# Fitting a nanobody to a Clostridium DUF1659 protein

How does a binder cover an oily surface that has charges around its edge? On this target, a DUF1659 domain-containing protein from Clostridium, a helix rich in leucine, isoleucine and valine lies beside a strand bearing a phenylalanine, with lysines and an aspartate nearby. A binder has to match the shape of the nonpolar part while accommodating the polar groups.

Target sequence: MEAKKDPKSTSLVIELKSGTNDSGADTFKKKSFSNVKVDAPINNILIVATAIASLLDAPIRNIMLNEVSILSEA

Starting nanobody (VHH): QVQLVETGGGLVQAGGSLRLSCVASGGISSFAAVGWFRQAPGKERDFVAGIIIPHGPTYYQDSVKGRFTISRDNAKNTVYLQMNSLKPEDTAVYYCKAVYIKYVEGDGPSDVWGRGTLVTVSS

The predicted pose of the binder on its target:
């Protein structure tokens, strides 16, 4: 049996500072950007994520991808 | 070849208000985020306010919180900076900047700047 994995979608997800809690520590929220092509180069994704954080003057904790793939028999 | 154009600058008395506009030639839906920066004479360009497209959140420099509001109007392809309770120290050239999401696919630049609009606040 041959199986294949076909990429369906990719989203860019970044954790950006959203505020501070009562103890003064930074809090973070995930922000998702859909419509990233499944074959987008990782370097370009990192450049965009870094540019977003720099523009907003907000620290990033994590830069992530959500990827969905369809599995099937060949 | 996305272009940003700022308008709405001018001379205003302290305590007054202005609304700056940043119009995007390709529409603001192409951007992941848009921000306002300012540069006073002899100073570095400083962050003022920013917004994630399409629906926020918003971010502000501490010195402008409560006085300035960033917002957007998709129908007009425009991001606004409403500036209230203006002070002489707010005098600067104000620039908008945007991050272009399509750069992830190699399309266009990662970010663009507008040309700036002068705001002068008299005492």
């Amino acid at each position: 049996m041959e199986a294949k994995k076909d990429p369906k979608s990719t989203s860019l997800v970044i954790e950006l500072k959203s505020g501070t809690n009562d103890s003064g520590a930074d809090t973070f929220k995930k922000k998702s950007f859909s419509n990233v092509k499944v074959d987008a180069p990782i370097n370009n994704i990192l450049i965009v994520a870094t540019a977003i954080a720099s523009l907003l003057d907000a620290p990033i904790r994590n830069i992530m991808l959500n990827e969905v793939s369809i599995l099937s028999e060949a | 070849q996305v272009q940003l154009v700022e308008t709405g600058g001018g001379l205003v008395q302290a305590g007054g208000s202005l609304r700056l506009s940043c119009v995007a030639s390709g529409g603001i839906s192409s951007f992941a985020a848009v921000g306002w920066f300012r540069q006073a004479p002899g100073k570095e360009r400083d962050f003022v306010a920013g917004i994630i497209i399409p629906h926020g959140p918003t971010y502000y420099q501490d010195s402008v919180k409560g006085r300035f509001t960033i917002s957007r109007d998709n129908a007009k392809n425009t991001v606004y900076l409403q500036m209230n309770s203006l002070k002489p120290e707010d005098t600067a050239v104000y620039y908008c900047k945007a991050v272009y999401i399509k750069y992830v696919e190699g399309d266009g630049p990662s970010d663009v700047w507008g040309r700036g609009t002068l705001v002068t606040v008299s005492s």

Residues are numbered sequentially along each chain, not by an antibody scheme. All structures and binding effects here are computed rather than measured, so they may be mistaken.

Each step makes one mutation in the nanobody and compares the result with the reference, the best design up to that point. The starting nanobody is the first reference.

## Step 1: V99F

If V99F is made, the binder is predicted to bind the target far worse. V99, in CDR3, nestles against A51, I52 and L55 of the target helix. With phenylalanine there, no reliable binding arrangement emerges. The ring is just as nonpolar as valine but probably too large for the space, so V99 stays.

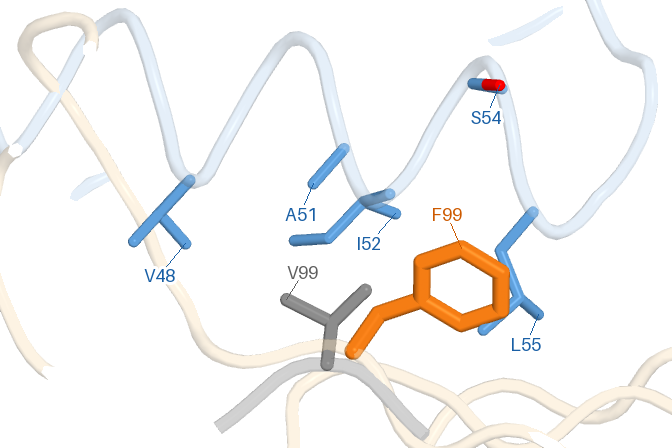
V99F laid onto the reference pose near target V48, A51, I52 and L55, with the old side chain gray, the new one orange and target residues blue. Dashes in these pictures mark polar contacts in a single prediction; the description keeps to bonds found in a majority of the models.

## Step 2: I51M

With I51M, the modelled complex stays about as stable as before. The binder's I51, in CDR2, only grazes target L56, and methionine does the same. Exchanging nonpolar side chains at such a marginal contact seems to matter little, and the reference is unchanged.

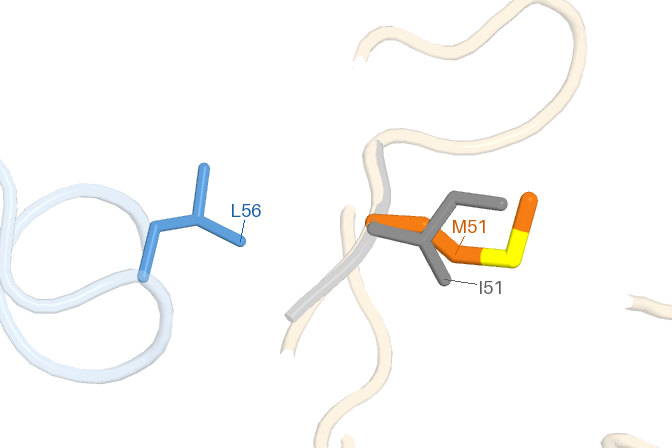
I51M beside target L56.

## Step 3: G50Y

As long as G50Y is included, the binder is expected to fall far short of the reference. G50 in CDR2 lies just within reach of target L56, and the tyrosine variant cannot be placed on the target with confidence. What looks like room for a side chain may be clearance that the target needs. Glycine remains.

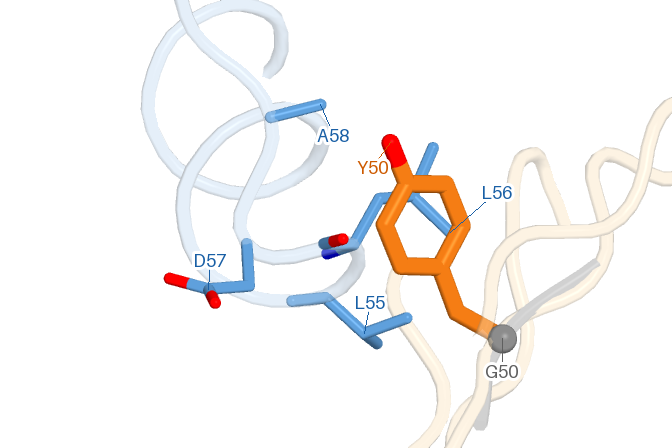
G50Y laid onto the reference pose near target L55, L56, D57 and A58.

## Step 4: I52G

Grafting I52G onto the reference greatly loosens its predicted grip. The binder's I52, in CDR2, links K31 and F33 on the target strand with L56 on the helix. Glycine leaves no convincing complex, probably because nothing now fills the space between them. The mutation is dropped.

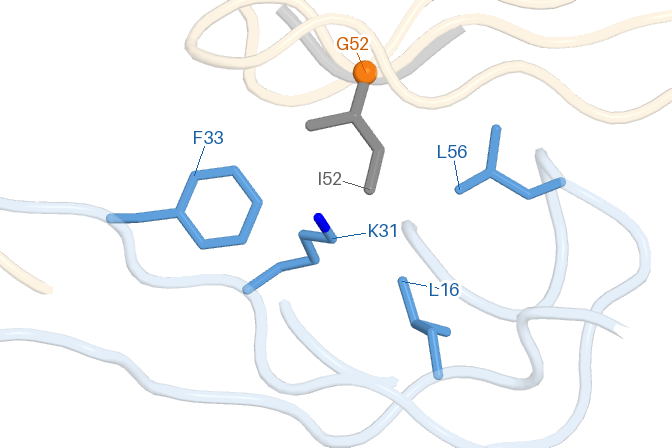
I52G laid onto the reference pose among target L16, K31, F33 and L56.

## Step 5: Y59R

When Y59R is applied, binding is predicted to weaken. Y59 in CDR2 rests against target L56 and A58 and hydrogen-bonds to the backbone of K17. Arginine keeps the packing but bonds to the backbone of target L56 instead, while binder A33 gains contact with target L55.

These new contacts do not appear to compensate, perhaps because a flexible chain covers this patch less well than a flat ring. Y59 is retained.

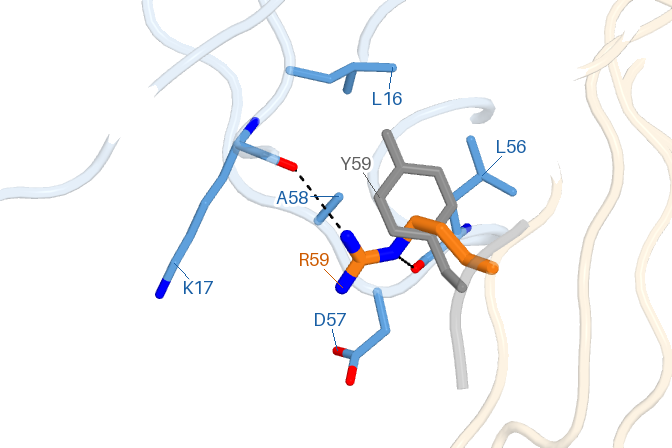
Y59R near target K17, L56 and A58.

## Step 6: I101F

If I101F is made, computed binding becomes far worse. I101 in CDR3 leans on target F33, and phenylalanine at this position yields no dependable model of the complex. Pairing aromatic rings can be favorable, but only with enough room and a suitable angle, which may be lacking here. Isoleucine stays.

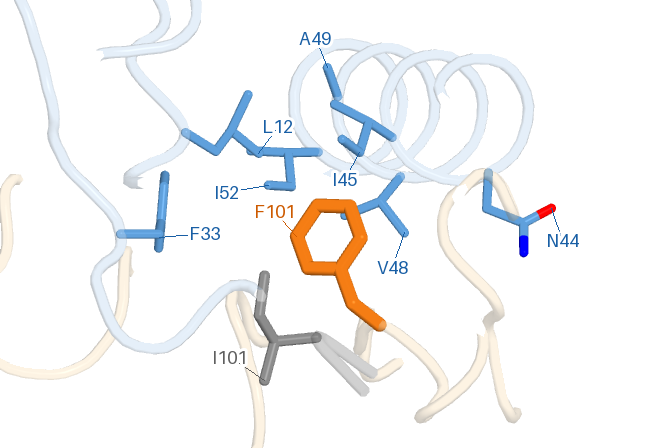
I101F laid onto the reference pose near target F33, V48 and I52.

## Step 7: I51L

With I51L, the complex is predicted to hold about as well as before. Leucine brushes target L56 just as the binder's isoleucine does. Together with the methionine result, this suggests that the exact shape of a nonpolar residue here is unimportant. The reference keeps I51.

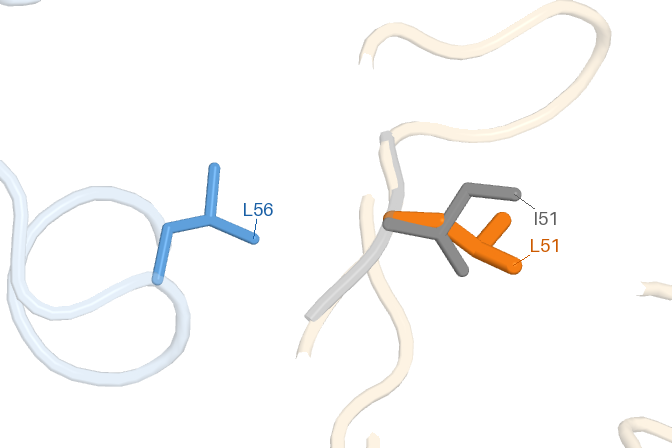
I51L beside target L56.

## Step 8: V99A

As long as V99A is included, the binder is predicted to trail the reference badly. Alanine lacks the methyl branches that valine presses against target A51, I52 and L55, and the variant has no well-defined binding mode. Since both larger and smaller replacements fare poorly, the site appears to select for size. V99 remains.

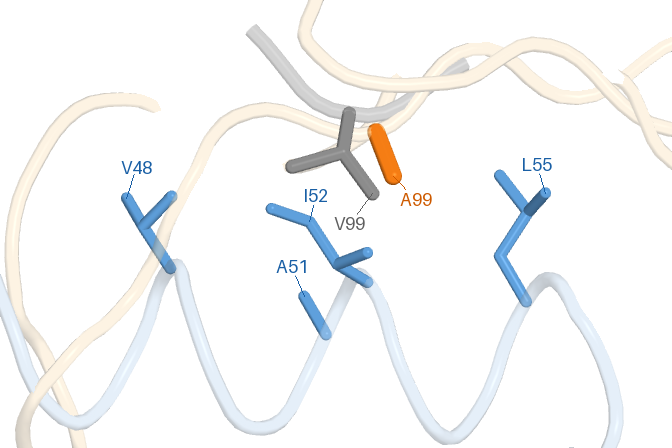
V99A laid onto the reference pose facing target A51, I52 and L55.

## Step 9: I52T

Grafting I52T onto the reference sharply loosens its modelled hold. Threonine is branched like isoleucine, but it is shorter and brings a hydroxyl to the spot between target K31, F33 and L56. No trustworthy arrangement results. Both glycine and threonine remove nonpolar bulk, the likely common cause, and the binder keeps I52.

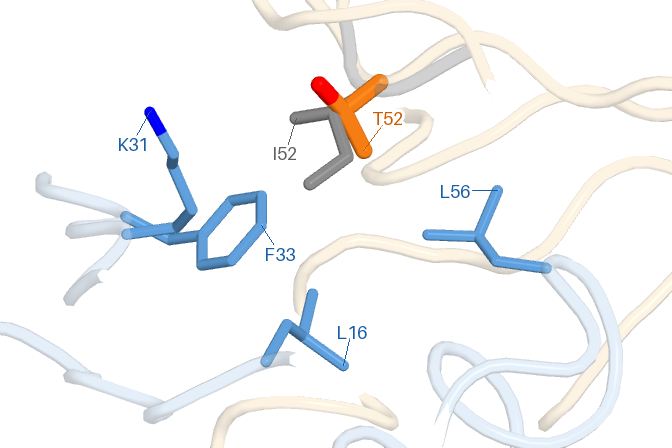
I52T laid onto the reference pose among target L16, K31, F33 and L56.

## Step 10: G50S

When G50S is applied, binding is expected to weaken greatly. Even this small side chain, replacing the binder's slight contact with target L56, leaves the placement of the nanobody uncertain. With tyrosine also unfavorable, the position may have no spare room, or may need a backbone shape that suits glycine. G50 stays.

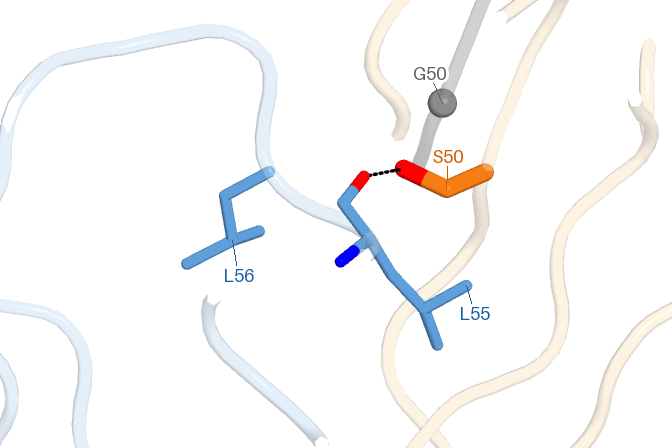
G50S near target L55 and L56.

## Step 11: P57D

If P57D is made, the binder is predicted to bind better. P57 in CDR2 simply lies against target K31, whereas aspartate forms a salt bridge with the lysine's positive tip. Other contacts shift too: binder P54 meets target F33, binder H55 hydrogen-bonds to the backbone of target S32, and binder Y59 loses its bond to target K17.

Charge pairing probably helps, and removing the rigid proline may also let the loop settle against the strand. The P57D design becomes the reference.

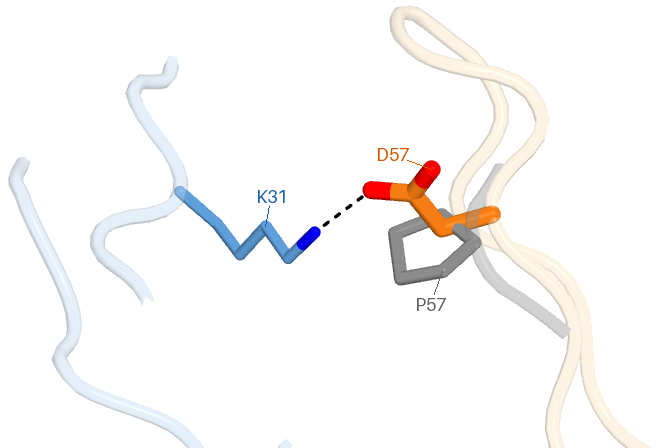
P57D beside target K31.

## Step 12: Y103S

Owing to Y103S, the modelled complex strengthens. Y103 in CDR3 lies across N44, I47 and V48 of the target helix, while serine only skims N44 and V48.

Reduced packing does not explain a gain. One possibility is that the bulky ring keeps the rest of the loop from seating well. The reference now carries both P57D and Y103S.

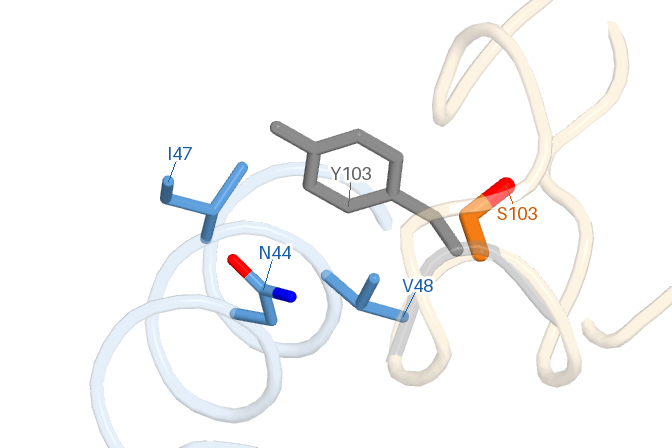
Y103S near target N44, I47 and V48.

## Step 13: H55W

As long as H55W is included, the binder is expected to do far worse than the reference. H55 in CDR2 hydrogen-bonds to the backbone of target S32, and no credible complex is found with tryptophan. The larger ring may crowd the strand or be unable to reproduce that bond. Histidine is kept.

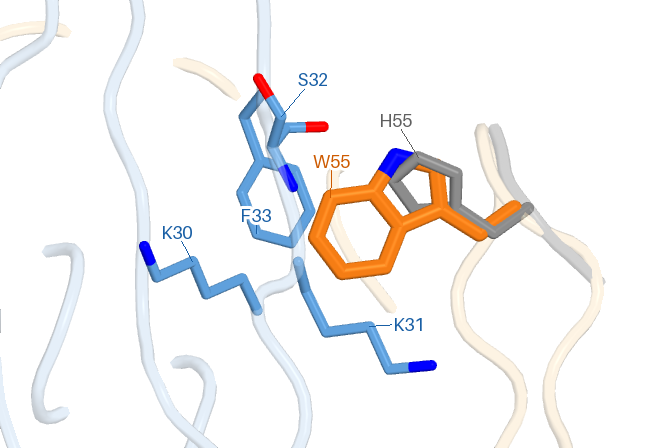
H55W laid onto the reference pose near target K31, S32 and F33.

## Step 14: S110P

Grafting S110P onto the reference greatly weakens its predicted hold. S110 in CDR3 makes only glancing contact with target I47, V48 and A51, yet the proline variant has no clear way of sitting on the target. Such light contacts hardly account for the loss. Proline restricts the backbone and removes its amide hydrogen, so it may distort the loop. S110 remains.

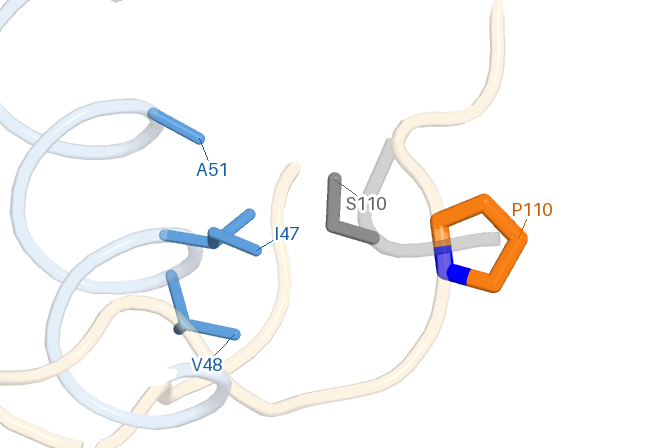
S110P laid onto the reference pose near target I47, V48 and A51.

## Step 15: Y59M

When Y59M is applied, predicted binding should drop steeply. In the current reference, binder Y59 touches target L56 and A58 without its earlier hydrogen bond, yet replacing it with methionine leaves the complex poorly defined. Both arginine and methionine substitute a flexible chain for the ring, which suggests that tyrosine's broad, rigid shape matters. Y59 stays.

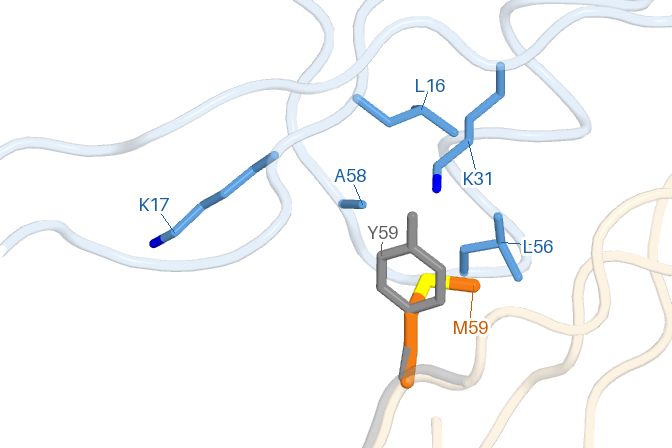
Y59M laid onto the reference pose near target K17, L56 and A58.

## Step 16: V104S

If V104S is made, the binder is expected to bind far less well. V104 in CDR3 tucks against target A40, I45 and V48, and its backbone hydrogen-bonds to target N44. Serine gives no reliable placement, plausibly because a small polar group cannot fill this nonpolar corner. The reference keeps valine.

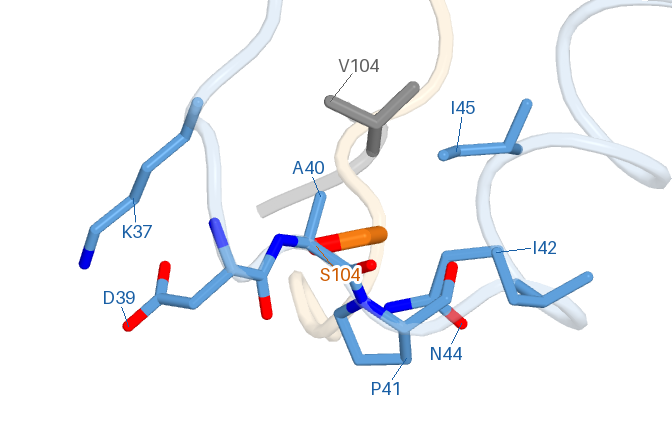
V104S laid onto the reference pose near target A40, N44 and I45.

## Step 17: V104A

Owing to V104A, the computed complex weakens severely. Alanine is nonpolar and could in principle keep the backbone bond to target N44, but again no convincing arrangement appears. Serine's polarity is therefore unlikely to be the whole story: both replacements remove the branches that reach toward target A40, I45 and V48. V104 is retained.

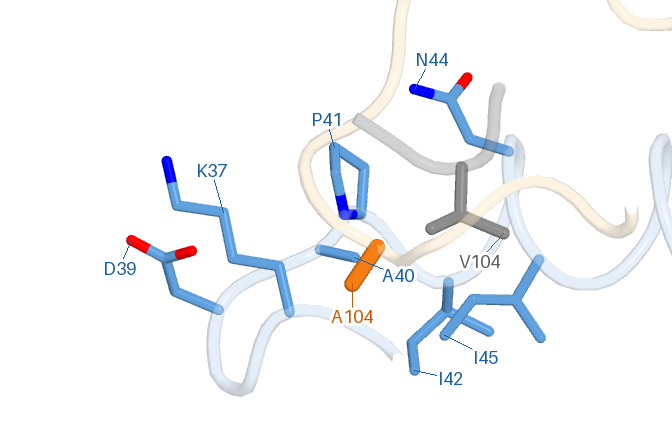
V104A laid onto the reference pose near target A40, N44 and I45.

## Step 18: A98N

As long as A98N is included, the binder is predicted to lag far behind the reference. A98, at the base of CDR3, is only marginally in contact with target L55, and the asparagine variant cannot be positioned with any certainty. That contact offers little explanation, though a larger polar group might disturb the support for neighboring binder residues K97 and V99. The mutation is not adopted.

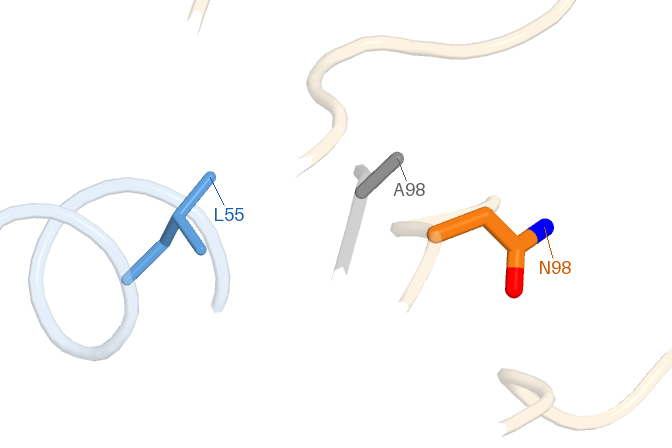
A98N near target L55.

## The resulting design

The best design carries P57D and Y103S. It is predicted to bind far better than the starting nanobody, and its modelled interface is of moderate confidence.

Final sequence: QVQLVETGGGLVQAGGSLRLSCVASGGISSFAAVGWFRQAPGKERDFVAGIIIPHGDTYYQDSVKGRFTISRDNAKNTVYLQMNSLKPEDTAVYYCKAVYIKSVEGDGPSDVWGRGTLVTVSS

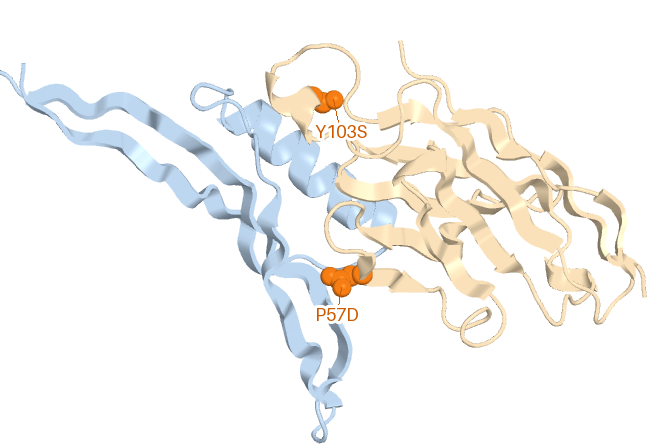
The whole final complex, with the target pale blue, the binder pale orange and the side chains that differ from the start shown as orange spheres.

## What this target wants from a binder

The predictions favor closely fitted nonpolar side chains at the center of the interface. On the binder, V99 meets target A51, I52 and L55, while I52 spans target K31, F33 and L56. I101 covers target F33 and V36, and V104 fills the corner at target A40, I45 and V48. Branched aliphatic residues suit all these positions, and the tyrosine ring at binder position 59 suits target L56 and A58. Framework residues F37 and F47 also lie against the end of the helix, although their importance is untested.

Along the target strand, the predictions favor polar partners: aspartate at binder position 57 for target K31, and histidine at 55 for the backbone of target S32. At binder position 103, serine is preferred to tyrosine despite making less contact, while position 51 accepts methionine or leucine with little change.

The changes to avoid in the binder are shrinking I52, V99 or V104, putting large rings at 55, 99 or 101, and replacing Y59 with a flexible chain. Light contact does not mean that a position is free to vary, since the predictions also favor keeping G50, A98 and S110.